Target, a cytochrome c domain-containing protein from Sphingomonadales: MGNLNQMQVTRGLSFVEAQCSGCHSVRPGIEPPNPQAPSFVAVANDMEFNQSTLRAFFRDGHETPDAMSIKLDEDEAEIAAAYIMSLRSPR

Starting binder, an 89-residue minibinder: SMPGLRATIILALVELREYIKYVQRKGLRGAALDEAVGIIKRKLDSIKKHLDRYARLATTEDQRSDVKRFRRKYERLERAYEELKALQP

The target site combines a hydrophobic patch around Phe49 and Phe57 with loops bearing prolines (Pro35, Pro38, Pro65) and acidic residues (Asp46, Glu48, Glu63, Asp66). The binder lays its first helix across the patch, its second beside target Gln36 and Glu63, and its third near target Glu48. All structures and outcomes here are computed, and none has been checked by experiment.

Each variant makes its changes in the template, the best binder so far.

## Variant 1

Changing glycine 4 to tyrosine, glutamate 15 to isoleucine and tyrosine 19 to valine probably lowers affinity sharply, according to the model. No reliable complex emerges. In the template, Gly4 lies near target Ala56, Asp60 and Gly61, Glu15 meets target Pro38, and Tyr19 covers target Pro35 and Gln36. Crowding at 4 or lost coverage at 19 could be responsible.

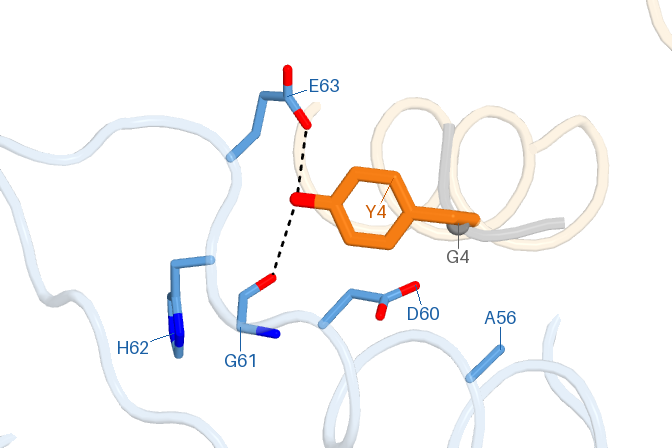
Glycine 4 to tyrosine near target Ala56, Asp60 and Gly61, with the old side chain gray, the new one orange and target residues blue. Throughout, dashed lines are the polar contacts of just the one model drawn; a bond that most other predictions lack is treated as absent in the text.

## Variant 2

With tyrosine 22 to methionine and lysine 43 to threonine, the binder is predicted to hold far less tightly than the template. Its placement becomes uncertain. The changes remove a ring resting on target Pro35 and a hydrogen bond donor to target Gln36, which short threonine may not reach.

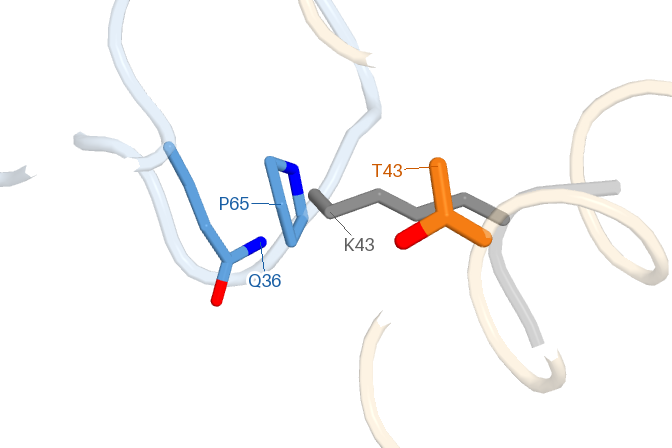
Lysine 43 to threonine, with target Gln36 and Pro65.

## Variant 3

Alanine 12 to asparagine with lysine 43 to histidine comes out ahead of the template in predicted binding. Asn12 hydrogen-bonds to target Thr64, where alanine had no lasting contact, and His43 trades lysine's bond to target Gln36 for contact with Pro65. Binder Leu5 and Thr8 also engage target His62, and binder Arg42 pairs with target Asp66. A broader hold on this loop may explain the gain. This becomes the template.

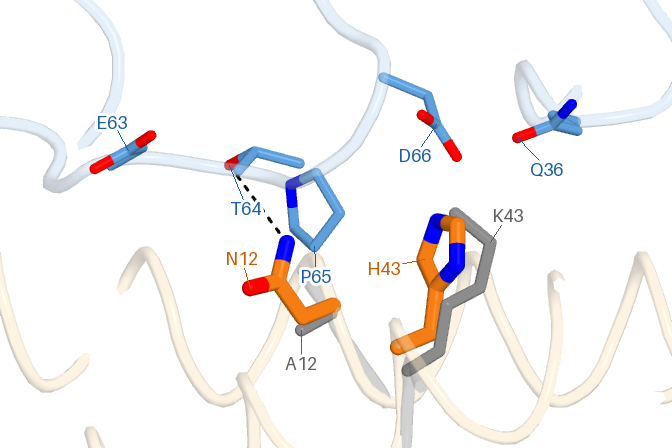
Lysine 43 to histidine and alanine 12 to asparagine, with target Gln36, Thr64 and Pro65.

## Variant 4

The computed effect of arginine 42 to serine and arginine 69 to glutamate is strongly negative. The model cannot place this binder with confidence. The arginines formed salt bridges with target Asp66 and Glu48 respectively, and glutamate at 69 would probably repel its former partner.

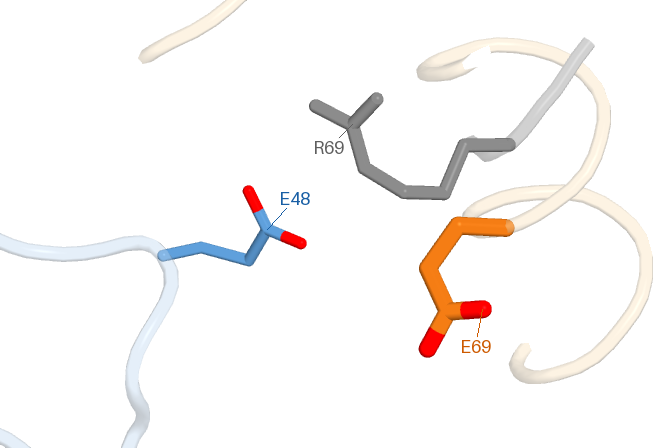
Arginine 69 to glutamate, with target Glu48.

## Variant 5

In the model, glutamate 15 to alanine with tyrosine 81 to arginine probably raises affinity. Ala15 keeps the contact with target Pro38, position 81 stays off the interface, and binder Asn12 now touches target Thr64 without a hydrogen bond. The contacts offer little explanation, though both changes make the binder more positive, which may suit an acidic site. Both are carried forward.

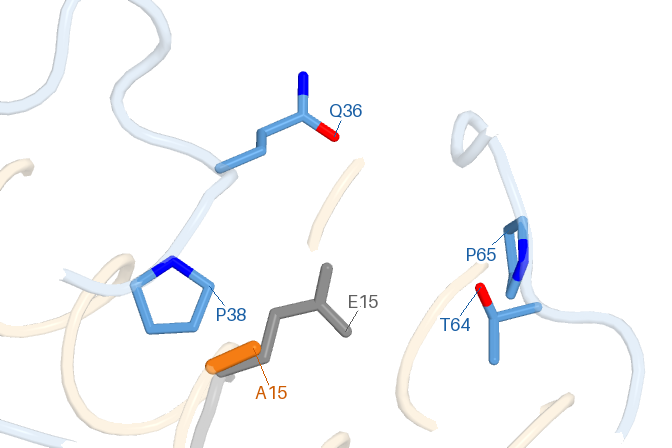
Glutamate 15 to alanine, with target Gln36 and Pro38.

## Variant 6

The variant with threonine 8 to glutamine and phenylalanine 70 to arginine is expected to bind less tightly than the template. Gln8 leaves target His62 for Phe57 and the backbone of Gly61 and Glu63, while Arg70 adds a salt bridge to target Glu48. However, binder Leu5, Ile10 and Val14 lose contacts with target His62, Glu48 and Phe49 respectively, perhaps outweighing the new bonds.

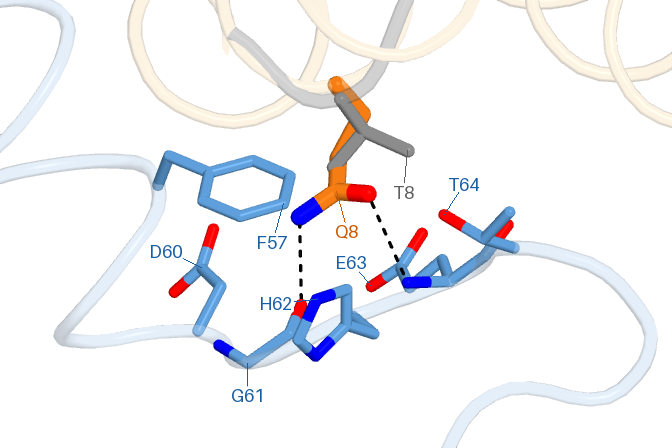
Threonine 8 to glutamine, with target Phe57, Gly61, His62 and Glu63.

## Variant 7

Leucine 5 to phenylalanine with tyrosine 22 to leucine falls far behind the template in predicted binding. Leu22 still meets target Pro35, but Phe5 gives up target His62 and only grazes Asp60. Binder Thr8 loses His62 too, suggesting that this end of the helix sits less snugly.

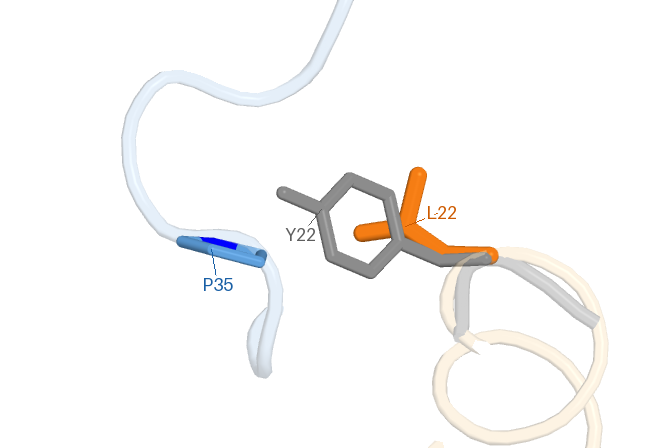
Tyrosine 22 to leucine, with target Pro35.

## Variant 8

Threonine 8 to glutamine, now with histidine 43 to valine, has a negative effect on modelled binding. Gln8 makes the same contacts as before, and binder Leu5 again loses target His62. His43 both touched target Pro65 and hydrogen-bonded to Gln36 in this template, whereas nonpolar Val43 meets only Thr64. Glutamine at 8 has now accompanied two losses, though never alone.

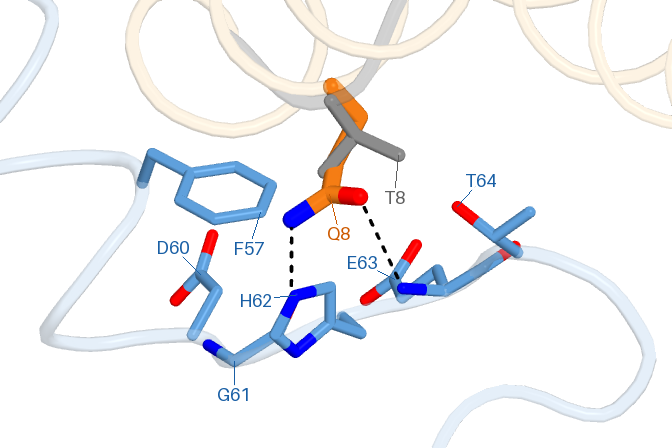
Threonine 8 to glutamine, with target Phe57 and the stretch from Asp60 to Thr64.

## Variant 9

The model suggests that arginine 6 to isoleucine, alanine 15 to leucine and arginine 69 to aspartate greatly lower affinity. It finds no dependable binding position. Both arginines paired with target Glu48, which would now face a like charge. Leucine may also crowd target Pro38.

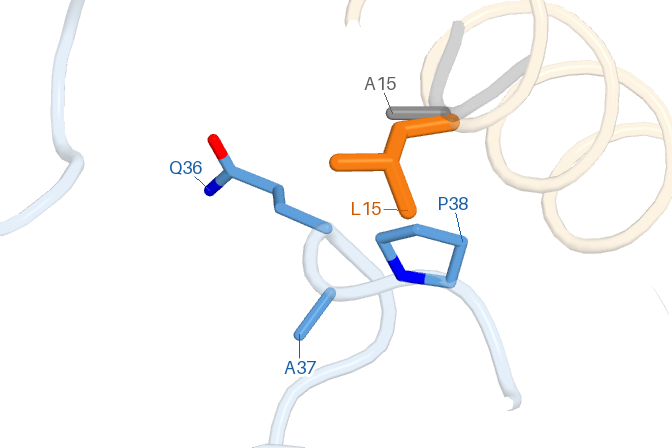
Alanine 15 to leucine, laid onto the earlier design's pose, with target Gln36, Ala37 and Pro38.

## Variant 10

With glycine 4 to valine and tyrosine 19 to tryptophan, the binder is expected to be weaker than the template. Trp19 preserves the contacts with target Pro35 and Gln36. Val4 presses against target Asp60, while binder Leu5, Ala7 and Thr8 lose contacts with target His62 or Ala56. A side chain at 4 may push the helix away, consistent with the earlier tyrosine.

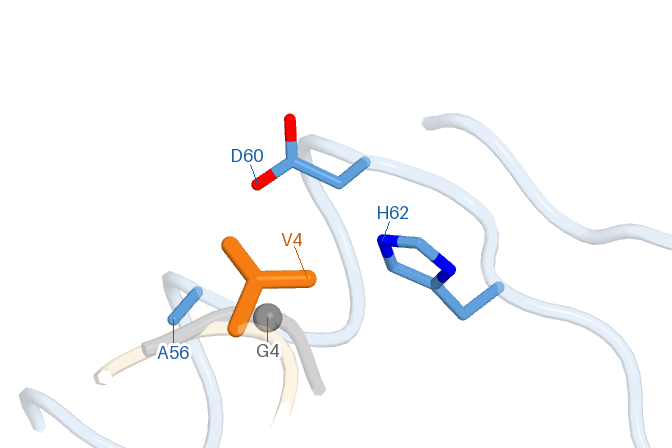
Glycine 4 to valine, with target Ala56, Asp60 and His62.

## Variant 11

Proline 3 to tryptophan with isoleucine 39 to serine ranks far below the template in predicted binding. Trp3, like proline, only brushes target Ala56. Ser39 replaces isoleucine's packing against target Gln36 with hydrogen bonds to Gln36 and Asp66. These contacts do not account for so large a drop.

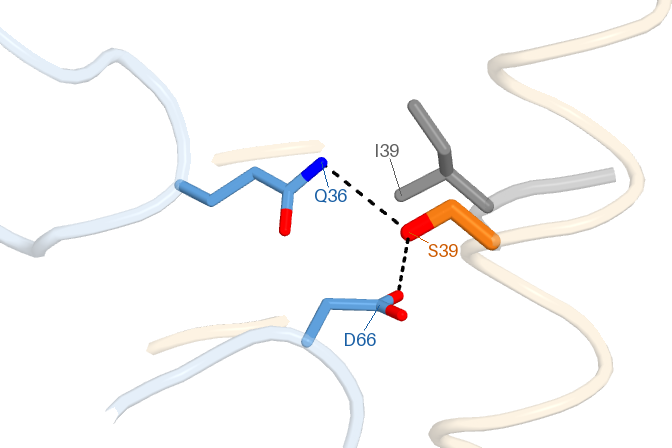
Isoleucine 39 to serine, with target Gln36 and Asp66.

## Variant 12

The predicted effect of threonine 8 to histidine, leucine 11 to valine and arginine 69 to lysine is strongly negative. His8 moves the backbone hydrogen bond from target His62 to Glu63. Lys69 keeps the salt bridge to target Glu48, although binder Lys73 loses its own. Val11 still touches target Phe49 and Phe57, but its smaller side chain may underfill the patch.

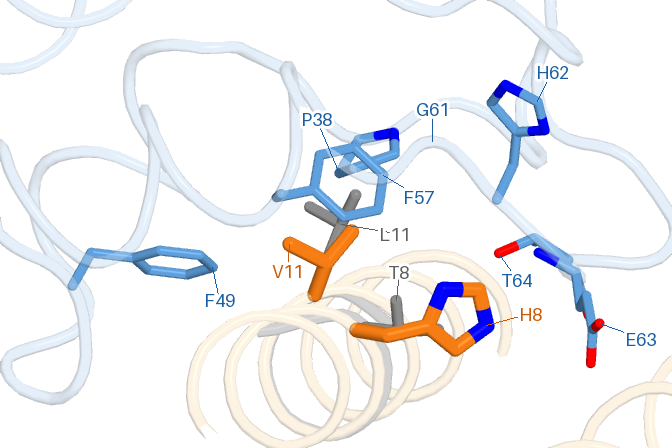
Threonine 8 to histidine and leucine 11 to valine, with target Phe49, Phe57, His62 and Glu63.

## Variant 13

Alanine 7 to methionine with arginine 69 to histidine probably lowers affinity steeply in the model. Met7 gains target Phe49 but loses Ala56, and binder Leu5 and Thr8 part from target His62, as if the extra bulk displaces the helix. His69 offers target Glu48 a hydrogen bond in place of a salt bridge.

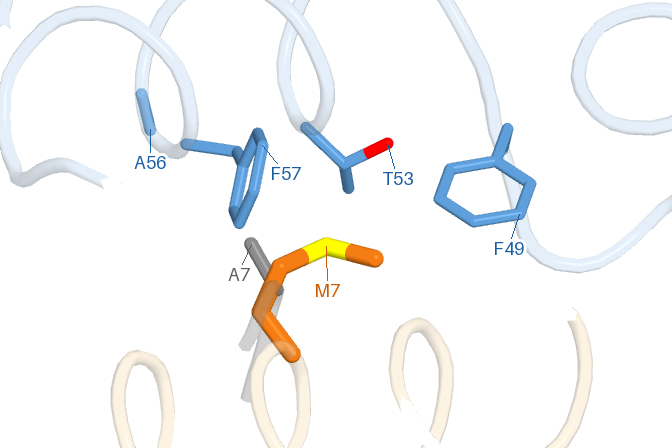
Alanine 7 to methionine, with target Phe49, Thr53, Ala56 and Phe57.

## Variant 14

The variant with arginine 25 to methionine and serine 46 to isoleucine is predicted to bind about as well as the template. Met25 drops the salt bridge to target Glu31, while Ile46 meets target Pro65 as serine did. That bridge may contribute little, or the changes may offset each other. The template stays.

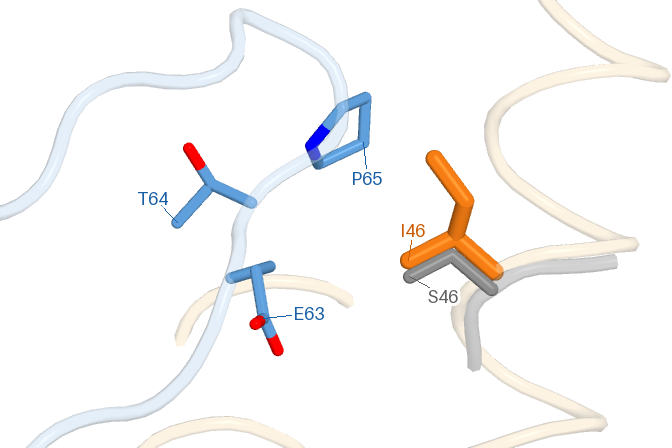
Serine 46 to isoleucine, with target Glu63, Thr64 and Pro65.

## Variant 15

Threonine 8 to proline with isoleucine 10 to glycine trails the template by a wide margin in computed binding. Pro8 touches target Phe57 but loses the hydrogen bond to His62, and Gly10 gives up most of isoleucine's contact with target Glu48 and Phe49. Both residues tend to destabilize helices, which may explain why binder Ala7 leaves target Thr53 and Ala56.

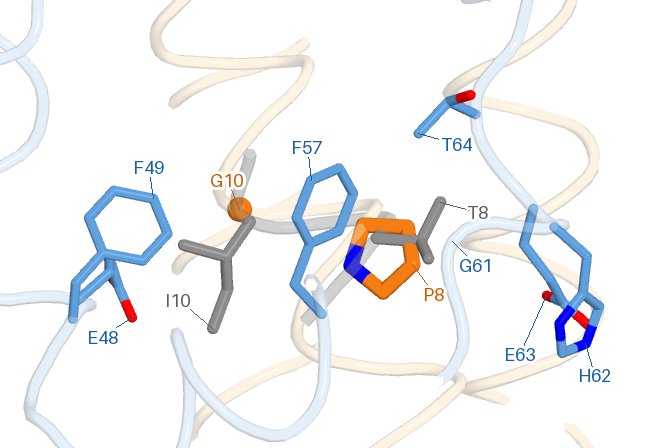
Threonine 8 to proline and isoleucine 10 to glycine, with target Glu48, Phe49, Phe57 and His62.

## Variant 16

Glutamate 18 to aspartate, isoleucine 39 to proline and arginine 69 to lysine have a strongly negative effect on predicted binding. No convincing complex forms. The original residues met target Ala42, Gln36 and Glu48 respectively. Aspartate shortens the reach at 18, and proline may distort the second helix.

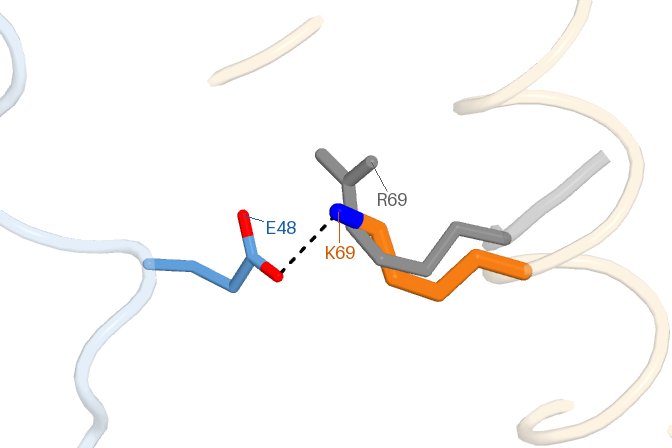
Arginine 69 to lysine, with target Glu48.

## Variant 17

According to the model, threonine 8 to lysine, leucine 11 to tryptophan and serine 65 to aspartate probably boost affinity. Lys8 exchanges target His62 for contact with Phe57 and salt bridges to Asp60 and Glu63. Trp11 retains leucine's contacts with target Phe49 and Phe57 and extends to His24, Pro38 and Val43. Binder position 65 stays off the interface. Charge pairing and fuller packing plausibly share the gain, although binder Leu5 loses target His62. This becomes the template.

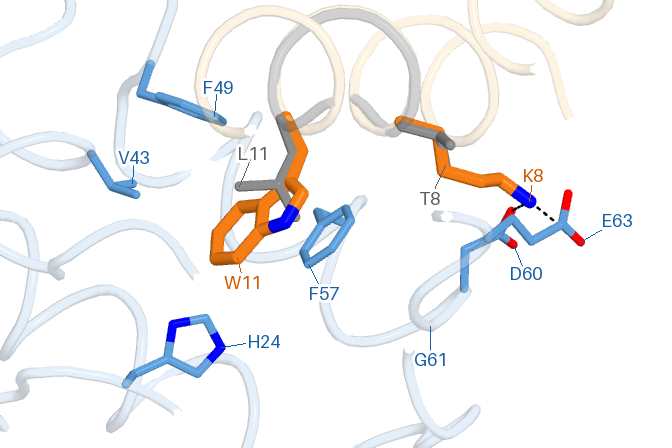
Leucine 11 to tryptophan and threonine 8 to lysine, with target His24, Val43, Phe49, Phe57, Asp60 and Glu63.

## Variant 18

With proline 3 to glutamate and arginine 17 to lysine, the binder is expected to hold less tightly than the template. Position 3 still only skims target Ala56. Lys17 keeps the charge but loses the salt bridge to target Asp46, perhaps through shorter reach, and binder Glu18 leaves target Pro38.

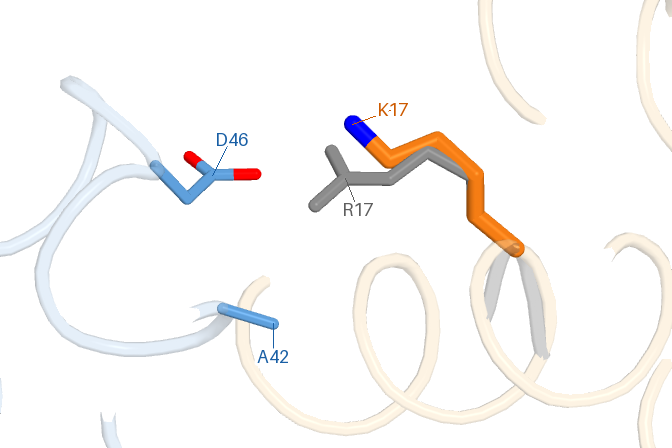
Arginine 17 to lysine, with target Ala42 and Asp46.

## What the predictions favor

Variant 17 is the best overall, with a confidently modelled interface and far better predicted binding than the start. It carries Lys8, Trp11, Asn12, Ala15, His43, Asp65 and Arg81.

Final binder: SMPGLRAKIIWNLVALREYIKYVQRKGLRGAALDEAVGIIKRHLDSIKKHLDRYARLATTEDQRDDVKRFRRKYERLERAREELKALQP

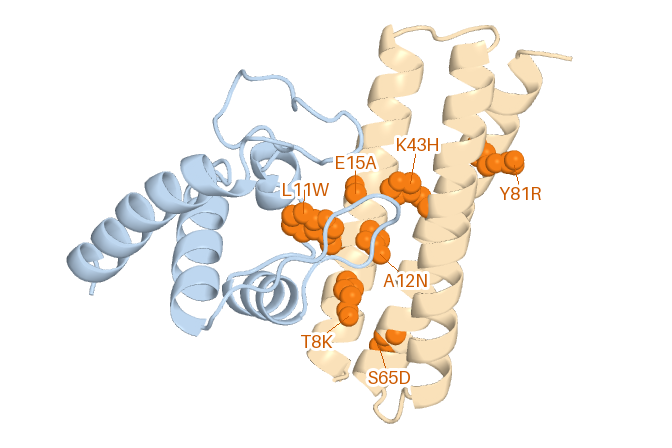
The whole final complex, with the target pale blue, the binder pale orange and side chains that differ from the start as orange spheres.

Every variant combines changes, so preferences at single positions remain inferences. The predictions favor a large aromatic at binder position 11, supported by hydrophobic Ile10 and Val14, over target Phe49 and Phe57. They favor small residues at binder positions 4, 7 and 15, where the helix runs close to the target.

Around that core, they favor long, positive side chains on the binder: Lys8 toward target Asp60 and Glu63, Arg17 toward Asp46, Arg42 toward Asp66, and Arg6, Arg69 and Lys73 toward Glu48. Binder Tyr19, Tyr22 and Ile39 cover target Pro35 and Gln36, while binder Asn12 and His43 meet target Thr64 and Pro65.

The predictions argue against acidic residues facing target Glu48, smaller side chains at binder positions 10 and 11, and new prolines within the contact helices. Every variant replacing binder Arg69, even with lysine, fares far worse in the model. Added hydrogen bonds or salt bridges do not guarantee a predicted gain, particularly when existing packing is lost.